# Holding an Aromatic Patch Beside a Lysine: A Minibinder Against a DUF971 Protein

How can a small helical protein grip a surface where aromatic rings, a polar strand and a positively charged loop lie close together? Greasy side chains suit the rings but leave the charge unanswered, while charged ones do the reverse. The target is a DUF971 domain-containing protein from Alphaproteobacteria, and the binder is a 78-residue minibinder with three helices. Every structure and every outcome below is computed by a prediction model; these are plausible guesses, not measurements.

Target sequence: MSSTYQSFRIEWQGIRIEIRWAPNWTNSSKYPVAHLELISDGRVKLPVTETGYRSHFTSREAVEEHGGPVAFAIAWLDHEAQSETWQCHVDQGKQLSLF

Starting binder sequence: MSLFEAFFFLFSLIFRRGSPSEEGLLLFHEVFEEFMKTQTGKPAEELTDEEWRTFEETFKEKFKKFEAEMDEYEEKNS

Co-folded model of the target and the binder:
């Protein structure tokens, strides 16, 4: 059965991520709502989620203005990755690998 | 009013006939998180794929009923 979701796979900062995109999740002309999901391989942490899954409702137009769901997701991840919290998480991962 | 009807009313105000504002999307995300926790007992990111798809099917079924009811109301009051 065909799905309302398109699926894309990317690699971001060495993490494999599945991006699921439903440009009209409600399947409604009166209430068109888009849905974006980011799911990390192995459910490892991302700047936008502690559990490796992130749901985001938005408009098709907003995502298309960014160049599509992949470009939107990368821009979102890049923006959130600037946080000190994320930088600390990356550094802690390096320290744990020394043991 | 049921929690589904209250949520759908907010949904219709935010998403009606176009792109929602950034403020509307932020409000929607906050309300959706609480709605999800109420319906499933946990936040969306803690759901399995199966739990999410089950919730999604229920949501869309009830949303279509809400949409039809709103169309009928608007027709009677036009």
């Amino acid at each position: 059965m065909s799905s309302t979701y398109q699926s894309f796979r990317i690699e971001w900062q060495g993490i494999r991520i599945e991006i699921r995109w439903a440009p009209n999740w409600t399947n409604s002309s009166k209430y068109p709502v888009a849905h974006l999901e980011l799911i990390s391989d192995g459910r490892v942490k991302l700047p936008v989620t502690e559990t490796g899954y992130r749901s985001h409702f938005t408009s098709r137009e907003a995502v298309e203005e960014h160049g599509g769901p992949v470009a939107f997701a990368i821009a979102w991840l890049d923006h959130e990755a600037q946080s000190e919290t994320w930088q600390c998480h990356v550094d802690q991962g390096k320290q744990l690998s020394l043991f | 009013m049921s929690l589904f009807e209250a949520f759908f009313f907010l949904f219709s105000l935010i998403f009606r006939r176009g792109s929602p504002s950034e403020e509307g999307l932020l409000l929607f995300h906050e309300v959706f998180e609480e709605f999800m926790k109420t319906q499933t007992g946990k936040p969306a990111e803690e759901l399995t794929d199966e739990e999410w798809r089950t919730f999604e099917e229920t949501f869309k079924e009830k949303f279509k009923k809400f949409e039809a009811e709103m169309d009928e109301y608007e027709e009677k009051n036009s």

On the target, W25, Y31, V33 and F57 offer greasy surface, K30 and R43 bring positive charge, and E37 brings negative charge. In the starting model, binder helix 1 lies near Y31 and V33, helix 2 near F57, and helix 3 runs from H35 and E37 past W25 to K30. Each variant is compared with the current lead, the best design so far.

## 1. E45D

Problem: Binder E45 sits in the loop before helix 3. Its backbone hydrogen-bonds to target R43 and T51, and it packs against T51 and Y53. Can a shorter acid do the same work?

Solution: The variant is about as likely to bind as the current lead, by the model, so the lead stays. D45 keeps the backbone bond to R43 and the packing, and still hydrogen-bonds to T51. The unchanged charge probably explains the small effect.

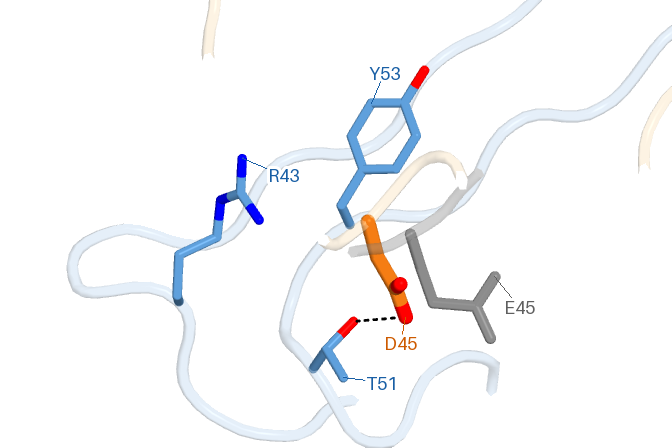
Close-up of E45D with target R43, T51 and Y53; the old side chain is gray, the new one orange and the target's residues blue. In every panel, a dashed line is a polar contact in that particular model; the text counts only contacts that most of the models share.

## 2. M70E

Problem: M70, late in binder helix 3, only grazes target Y31, and target K30 is nearby. What happens when a greasy side chain here becomes an acid?

Solution: By the model, this variant is more likely to bind, and it becomes the current lead. E70 forms a salt bridge with K30, and it hydrogen-bonds to and packs against Y31. Opposite charges attract, which is the likely reason.

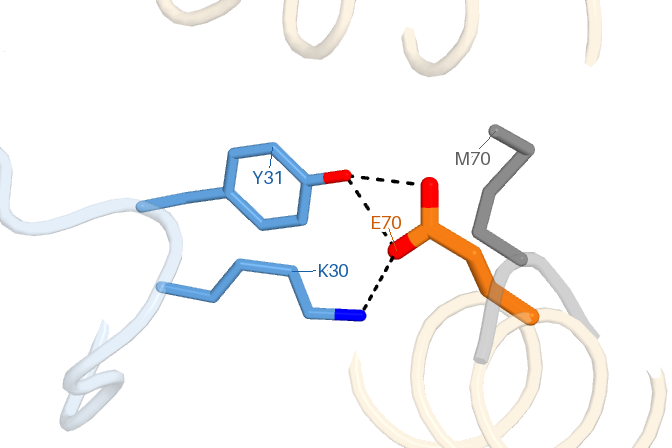
Close-up of M70E with target K30 and Y31.

## 3. F28L and E67L

Problem: In helix 2, binder F28 packs on target F57. In helix 3, E67 hydrogen-bonds to target S28 and packs on Y31. Can leucine serve at both places?

Solution: The pair is less likely to bind, by the model, and the lead is kept. The predicted placement is too uncertain to read contacts for either leucine. Losing a ring and a charge may both matter, but this variant cannot separate them.

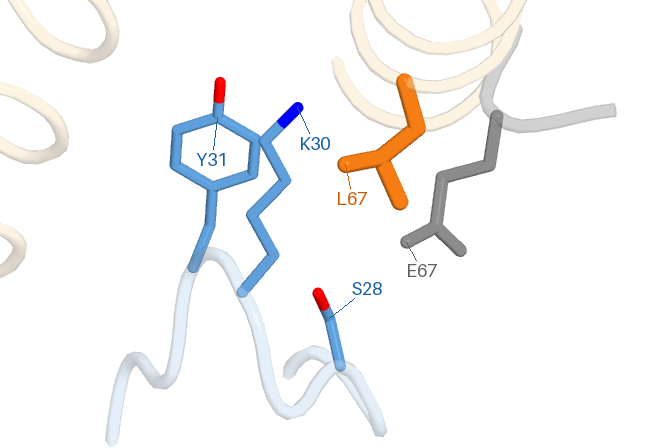
Close-up of E67L with target S28, K30 and Y31.

## 4. E56I and E67D

Problem: Binder E56, in the middle of helix 3, hydrogen-bonds to target Y5 and W25 and packs on both. E67 still reaches S28 and Y31. One replacement removes a charge; the other keeps it on a shorter side chain. Does the interface tolerate them together?

Solution: Much less likely to bind, by the model, so the lead does not change. Again the placement is too uncertain to show what the new residues touch. Isoleucine cannot make E56's side-chain hydrogen bonds, a plausible part of the loss, though the share of each replacement is unknown.

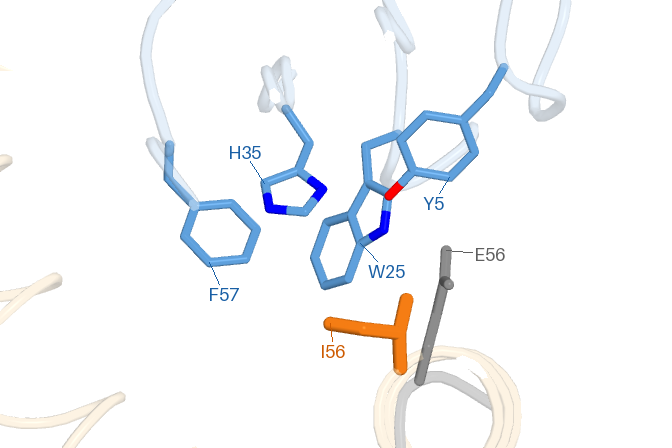
Close-up of E56I with target Y5, W25, H35 and F57.

## 5. E70I

Problem: In the current lead, binder E70 pairs with target K30 and both hydrogen-bonds to and packs on Y31. Could a greasy, branched side chain do better beside that tyrosine ring?

Solution: The model rates this variant less likely to bind, and E70 remains. I70 merely brushes Y31, and E56 also loses its packing on target Y5. Isoleucine has no charge to offer K30, which probably accounts for much of the drop.

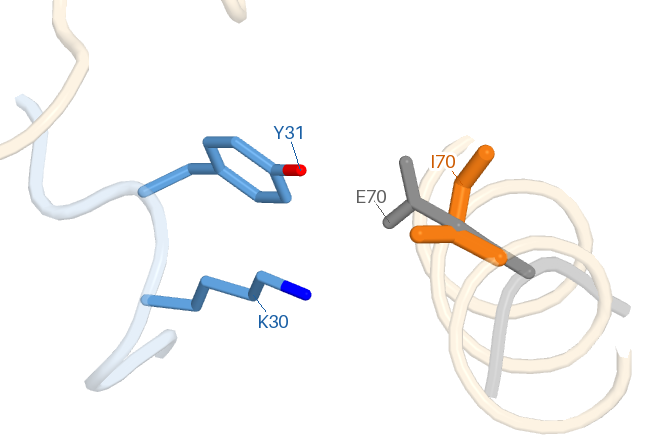
Close-up of E70I with target K30 and Y31.

## 6. E67S

Problem: Binder E67 hydrogen-bonds to target S28 and packs on Y31. Is a small polar side chain enough here?

Solution: It is less likely to bind, by the model, and the lead holds. S67 makes no lasting contact with the target. Elsewhere W52 gains packing on target S55, while E56 loses Y5. Serine is probably too short to replace what glutamate reaches.

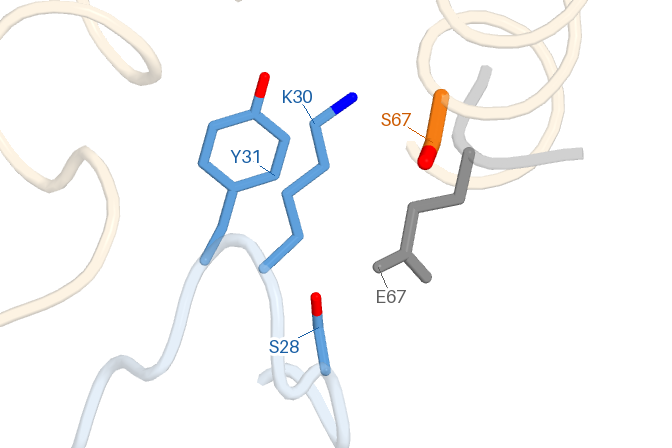
Close-up of E67S with target S28, K30 and Y31.

## 7. A44S

Problem: A44, in the loop before helix 3, only skims target Y53. Does adding one hydroxyl group there matter?

Solution: This variant is more likely to bind, by the model, and is the new current lead. S44 itself still makes only slight contact, now with target Y53 and S55. Elsewhere, R16 gains packing on Y31 and W52 on S55, while L25 loses T58. These modest shifts do not clearly explain the gain.

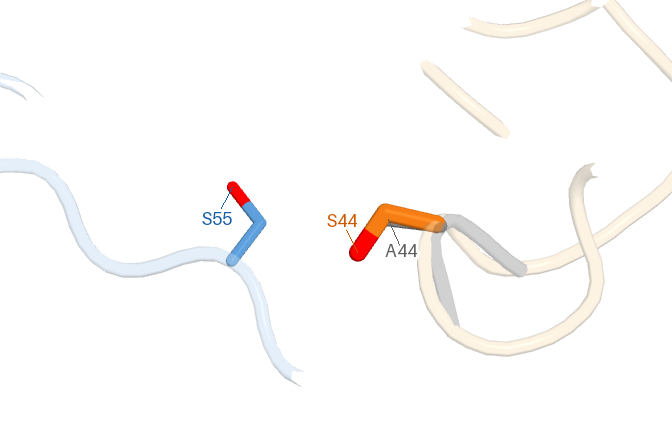
Close-up of A44S with target S55.

## 8. F32M

Problem: Binder F32, in helix 2, packs on target F57. Methionine is also greasy, but flexible and without a ring. Is that a fair exchange?

Solution: By the model the answer is no: the variant is less likely to bind, and F32 stays. M32 still packs on F57. F15 gains Y31 and P32 and L25 gains S59, but F11 loses T26, R16 loses Y31 and H29 loses its packing on F57. The missing aromatic ring may be the cause.

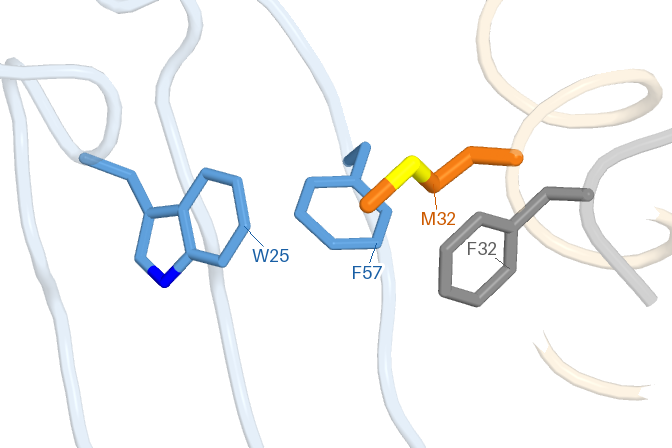
Close-up of F32M with target W25 and F57.

## 9. H29N and E50K

Problem: Binder H29, in helix 2, hydrogen-bonds to the backbone of target F57 and packs on that residue. E50, in helix 3, has no lasting target contact. What follows when the first becomes a smaller polar residue and the second reverses its charge?

Solution: Together they are much less likely to bind, by the model, and the lead is unchanged. N29 keeps both contacts with F57, and K50 touches nothing steadily, yet the binder settles in a different pose. The contacts do not reveal which replacement is responsible.

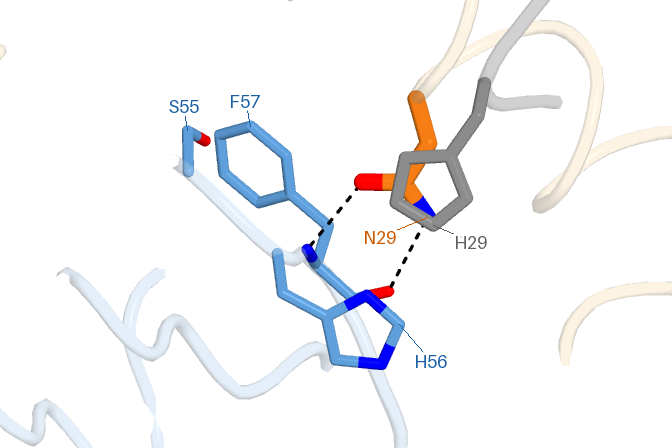
Close-up of H29N with target S55, H56 and F57.

## 10. F15R, L25W and H29N

Problem: Binder F15, in helix 1, packs on target V33. In helix 2, L25 only grazes F57 and T58, while H29 bonds to the F57 backbone and packs there. How do a charged, a large aromatic and a polar replacement fare together?

Solution: More likely to bind, by the model, this trio becomes the current lead. Binder W25 now packs on target V33, F57, T58 and S59. R15 packs on K30 and Y31 and hydrogen-bonds to Y31, despite sharing K30's charge. N29 keeps the contacts of H29. I14 gains Y31 and P32, and F28 gains V33; S12 and R16 lose Y31, and W52 loses S55. Tryptophan's larger surface probably helps, but the gain belongs to the trio.

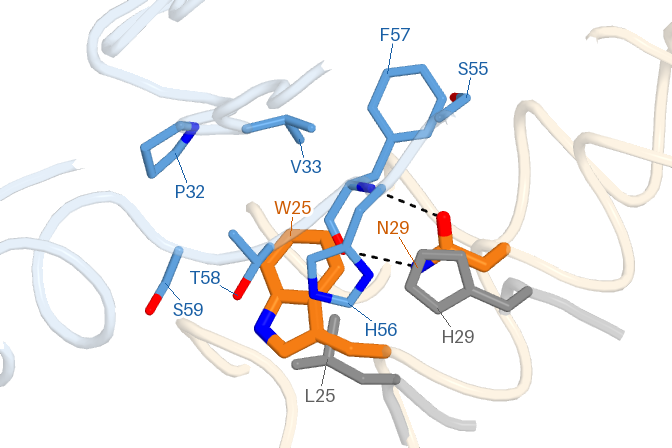
Close-up of L25W and H29N with target P32, V33, S55, H56, F57, T58 and S59.

## 11. F28L

Problem: Binder F28 now packs on target V33 and F57. With no other replacement present, can leucine fill its place?

Solution: The variant is less likely to bind, by the model, so F28 is retained. L28 has no steady target contact. E70 gains a salt bridge with K30 and a hydrogen bond to Y31, but I14 loses Y31 and P32, and R15 loses its bond to Y31. Leucine is smaller and lacks a ring, a likely reason for the lost grip.

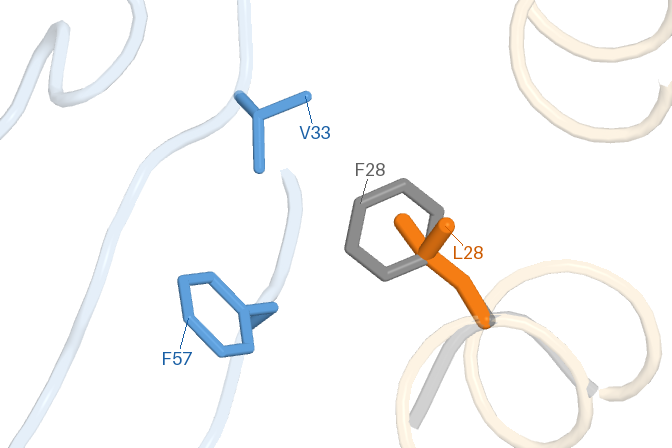
Close-up of F28L with target V33 and F57.

## 12. E57K

Problem: Binder E57, in helix 3, has no steady contact with the target. Does reversing its charge matter?

Solution: Hardly at all: the model finds the variant about as likely to bind, and the lead remains. K57 has no steady target contact either, which fits the lack of effect.

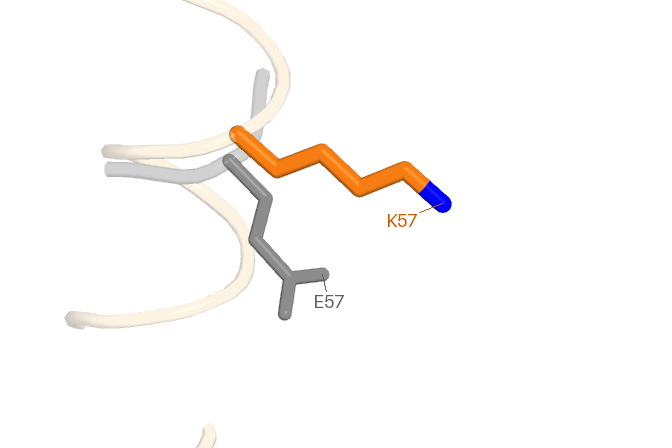
Close-up of E57K, with no target residue close enough to be drawn.

## 13. E45V, K60A and E70V

Problem: Binder E45 packs on target T51 and Y53. K60, in helix 3, packs on target W25 and hydrogen-bonds to its backbone. E70 only grazes Y31 in this lead. Can three smaller, uncharged side chains take over?

Solution: They are less likely to bind, by the model, and none is carried forward. V45 packs on Y53 and its backbone bonds to R43; A60 touches M1 instead of W25; V70 still only grazes Y31. F32 gains target W25, but R53 loses its salt bridge with E37. Alanine cannot make K60's side-chain hydrogen bond, one possible cause among three.

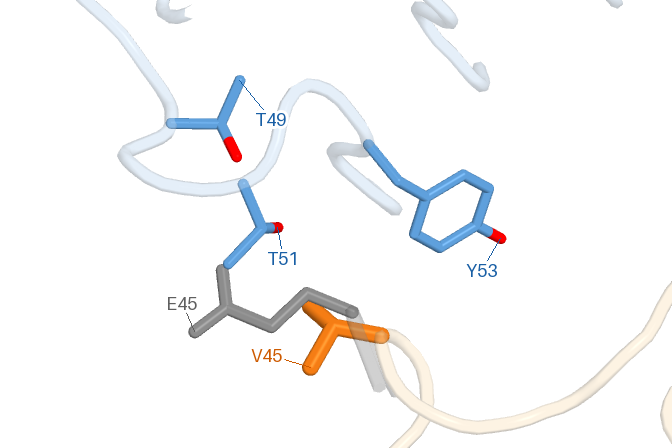
Close-up of E45V with target T49, T51 and Y53.

## 14. W25F and R53E

Problem: Binder W25 packs on target V33, F57, T58 and S59. R53, in helix 3, forms a salt bridge with target E37, though target R20, of like charge, is close. What if the ring shrinks and the charge flips?

Solution: This variant is much less likely to bind, by the model, and the lead stands. F25 touches the same four residues, while E53 has no steady contact. F55 gains target W25, but I14 loses Y31 and P32, and R15 its bond to Y31. E53 would repel E37, a likely contributor, though the two replacements are not separated.

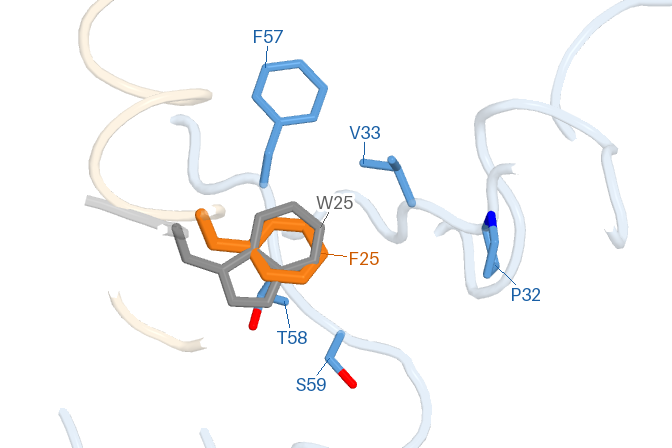
Close-up of W25F with target P32, V33, F57, T58 and S59.

## 15. N29I and D71Q

Problem: Binder N29 hydrogen-bonds to the backbone of target F57 and packs on it. D71, in helix 3, forms a salt bridge with K30. Can a greasy residue and a neutral one replace them?

Solution: Much less likely to bind, says the model, and the lead is kept. I29 still packs on F57 without the hydrogen bond, and Q71 has no steady contact. E70 picks up a salt bridge with K30, F32 gains W25 and W52 gains F57, while I14 and R15 lose the same contacts as in the previous variant. Both replacements remove a polar or charged interaction, so either could be to blame.

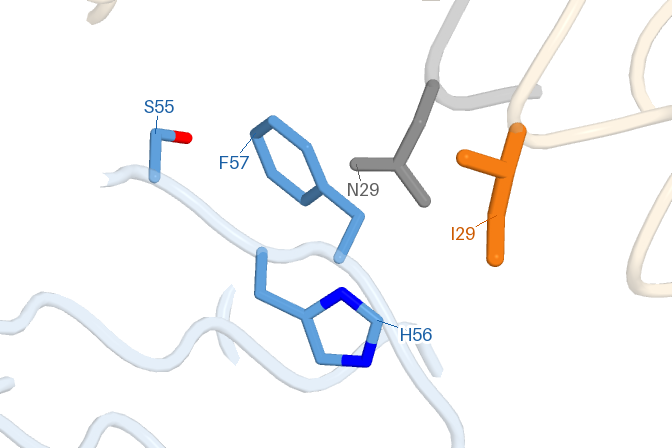
Close-up of N29I with target S55, H56 and F57.

## 16. F11L and F63L

Problem: Binder F11, in helix 1, packs on target T26, Y31 and V33; F63, in helix 3, packs on T26 and Y31. Are rings needed at these two positions?

Solution: Apparently not: the pair is more likely to bind, by the model, and becomes the current lead. L11 keeps Y31 and V33, and L63 keeps both its contacts. W52 gains S55 and F57, and R15 now bonds to the backbone of K30 rather than to Y31, while I14 loses Y31 and P32. Leucine remains greasy enough to pack, but the contacts do not show why it is better.

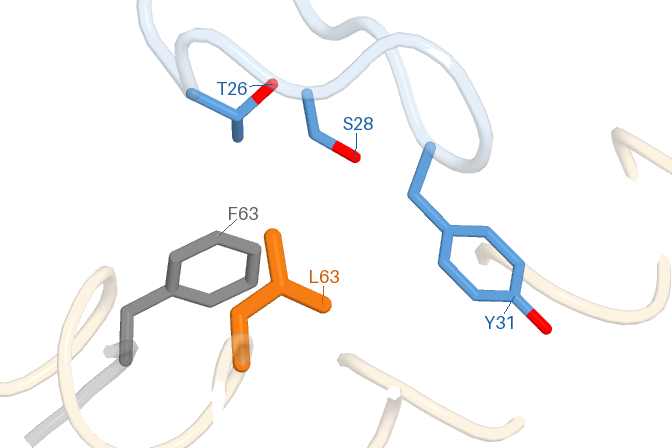
Close-up of F63L with target T26, S28 and Y31.

## What does this target want from a binder?

The last lead is the overall best, and the model considers it much more likely to bind than the starting design. It carries F11L, F15R, L25W, H29N, A44S, F63L and M70E.

Final binder sequence: MSLFEAFFFLLSLIRRRGSPSEEGWLLFNEVFEEFMKTQTGKPSEELTDEEWRTFEETFKEKLKKFEAEEDEYEEKNS

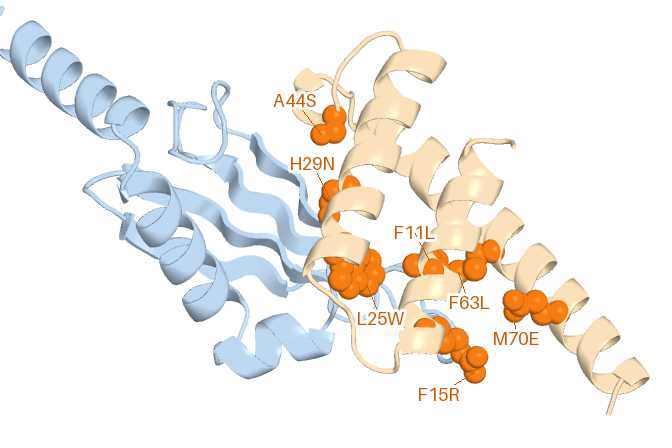
The whole final complex, with the target pale blue, the binder pale orange and the side chains that differ from the start as orange spheres.

The predictions favor aromatic side chains on helix 2 against target F57. F28 and F32 each lose ground when replaced alone, by leucine and methionine. W25 adds broad packing, but it arrives with two other replacements, and its exchange for phenylalanine is tested only alongside R53E. Greasy does not always mean aromatic: leucine suits positions 11 and 63, at least as a pair.

Near target K30, the predictions favor acids late in helix 3. E70 has the clearest support, and E67 is better than serine beside S28 and Y31. D71 also pairs with K30, though its loss is tested only with N29I. At position 29, a polar side chain can bond to the F57 backbone; asparagine appears in both a favored and a disfavored combination, so its own effect remains open.

At position 45, either acid serves. K60 and R53 make polar contacts worth keeping, though neither is tested alone. What the predictions advise against is trading E67 or E70 for a side chain that cannot make their polar contacts, or trimming the rings of F28 and F32.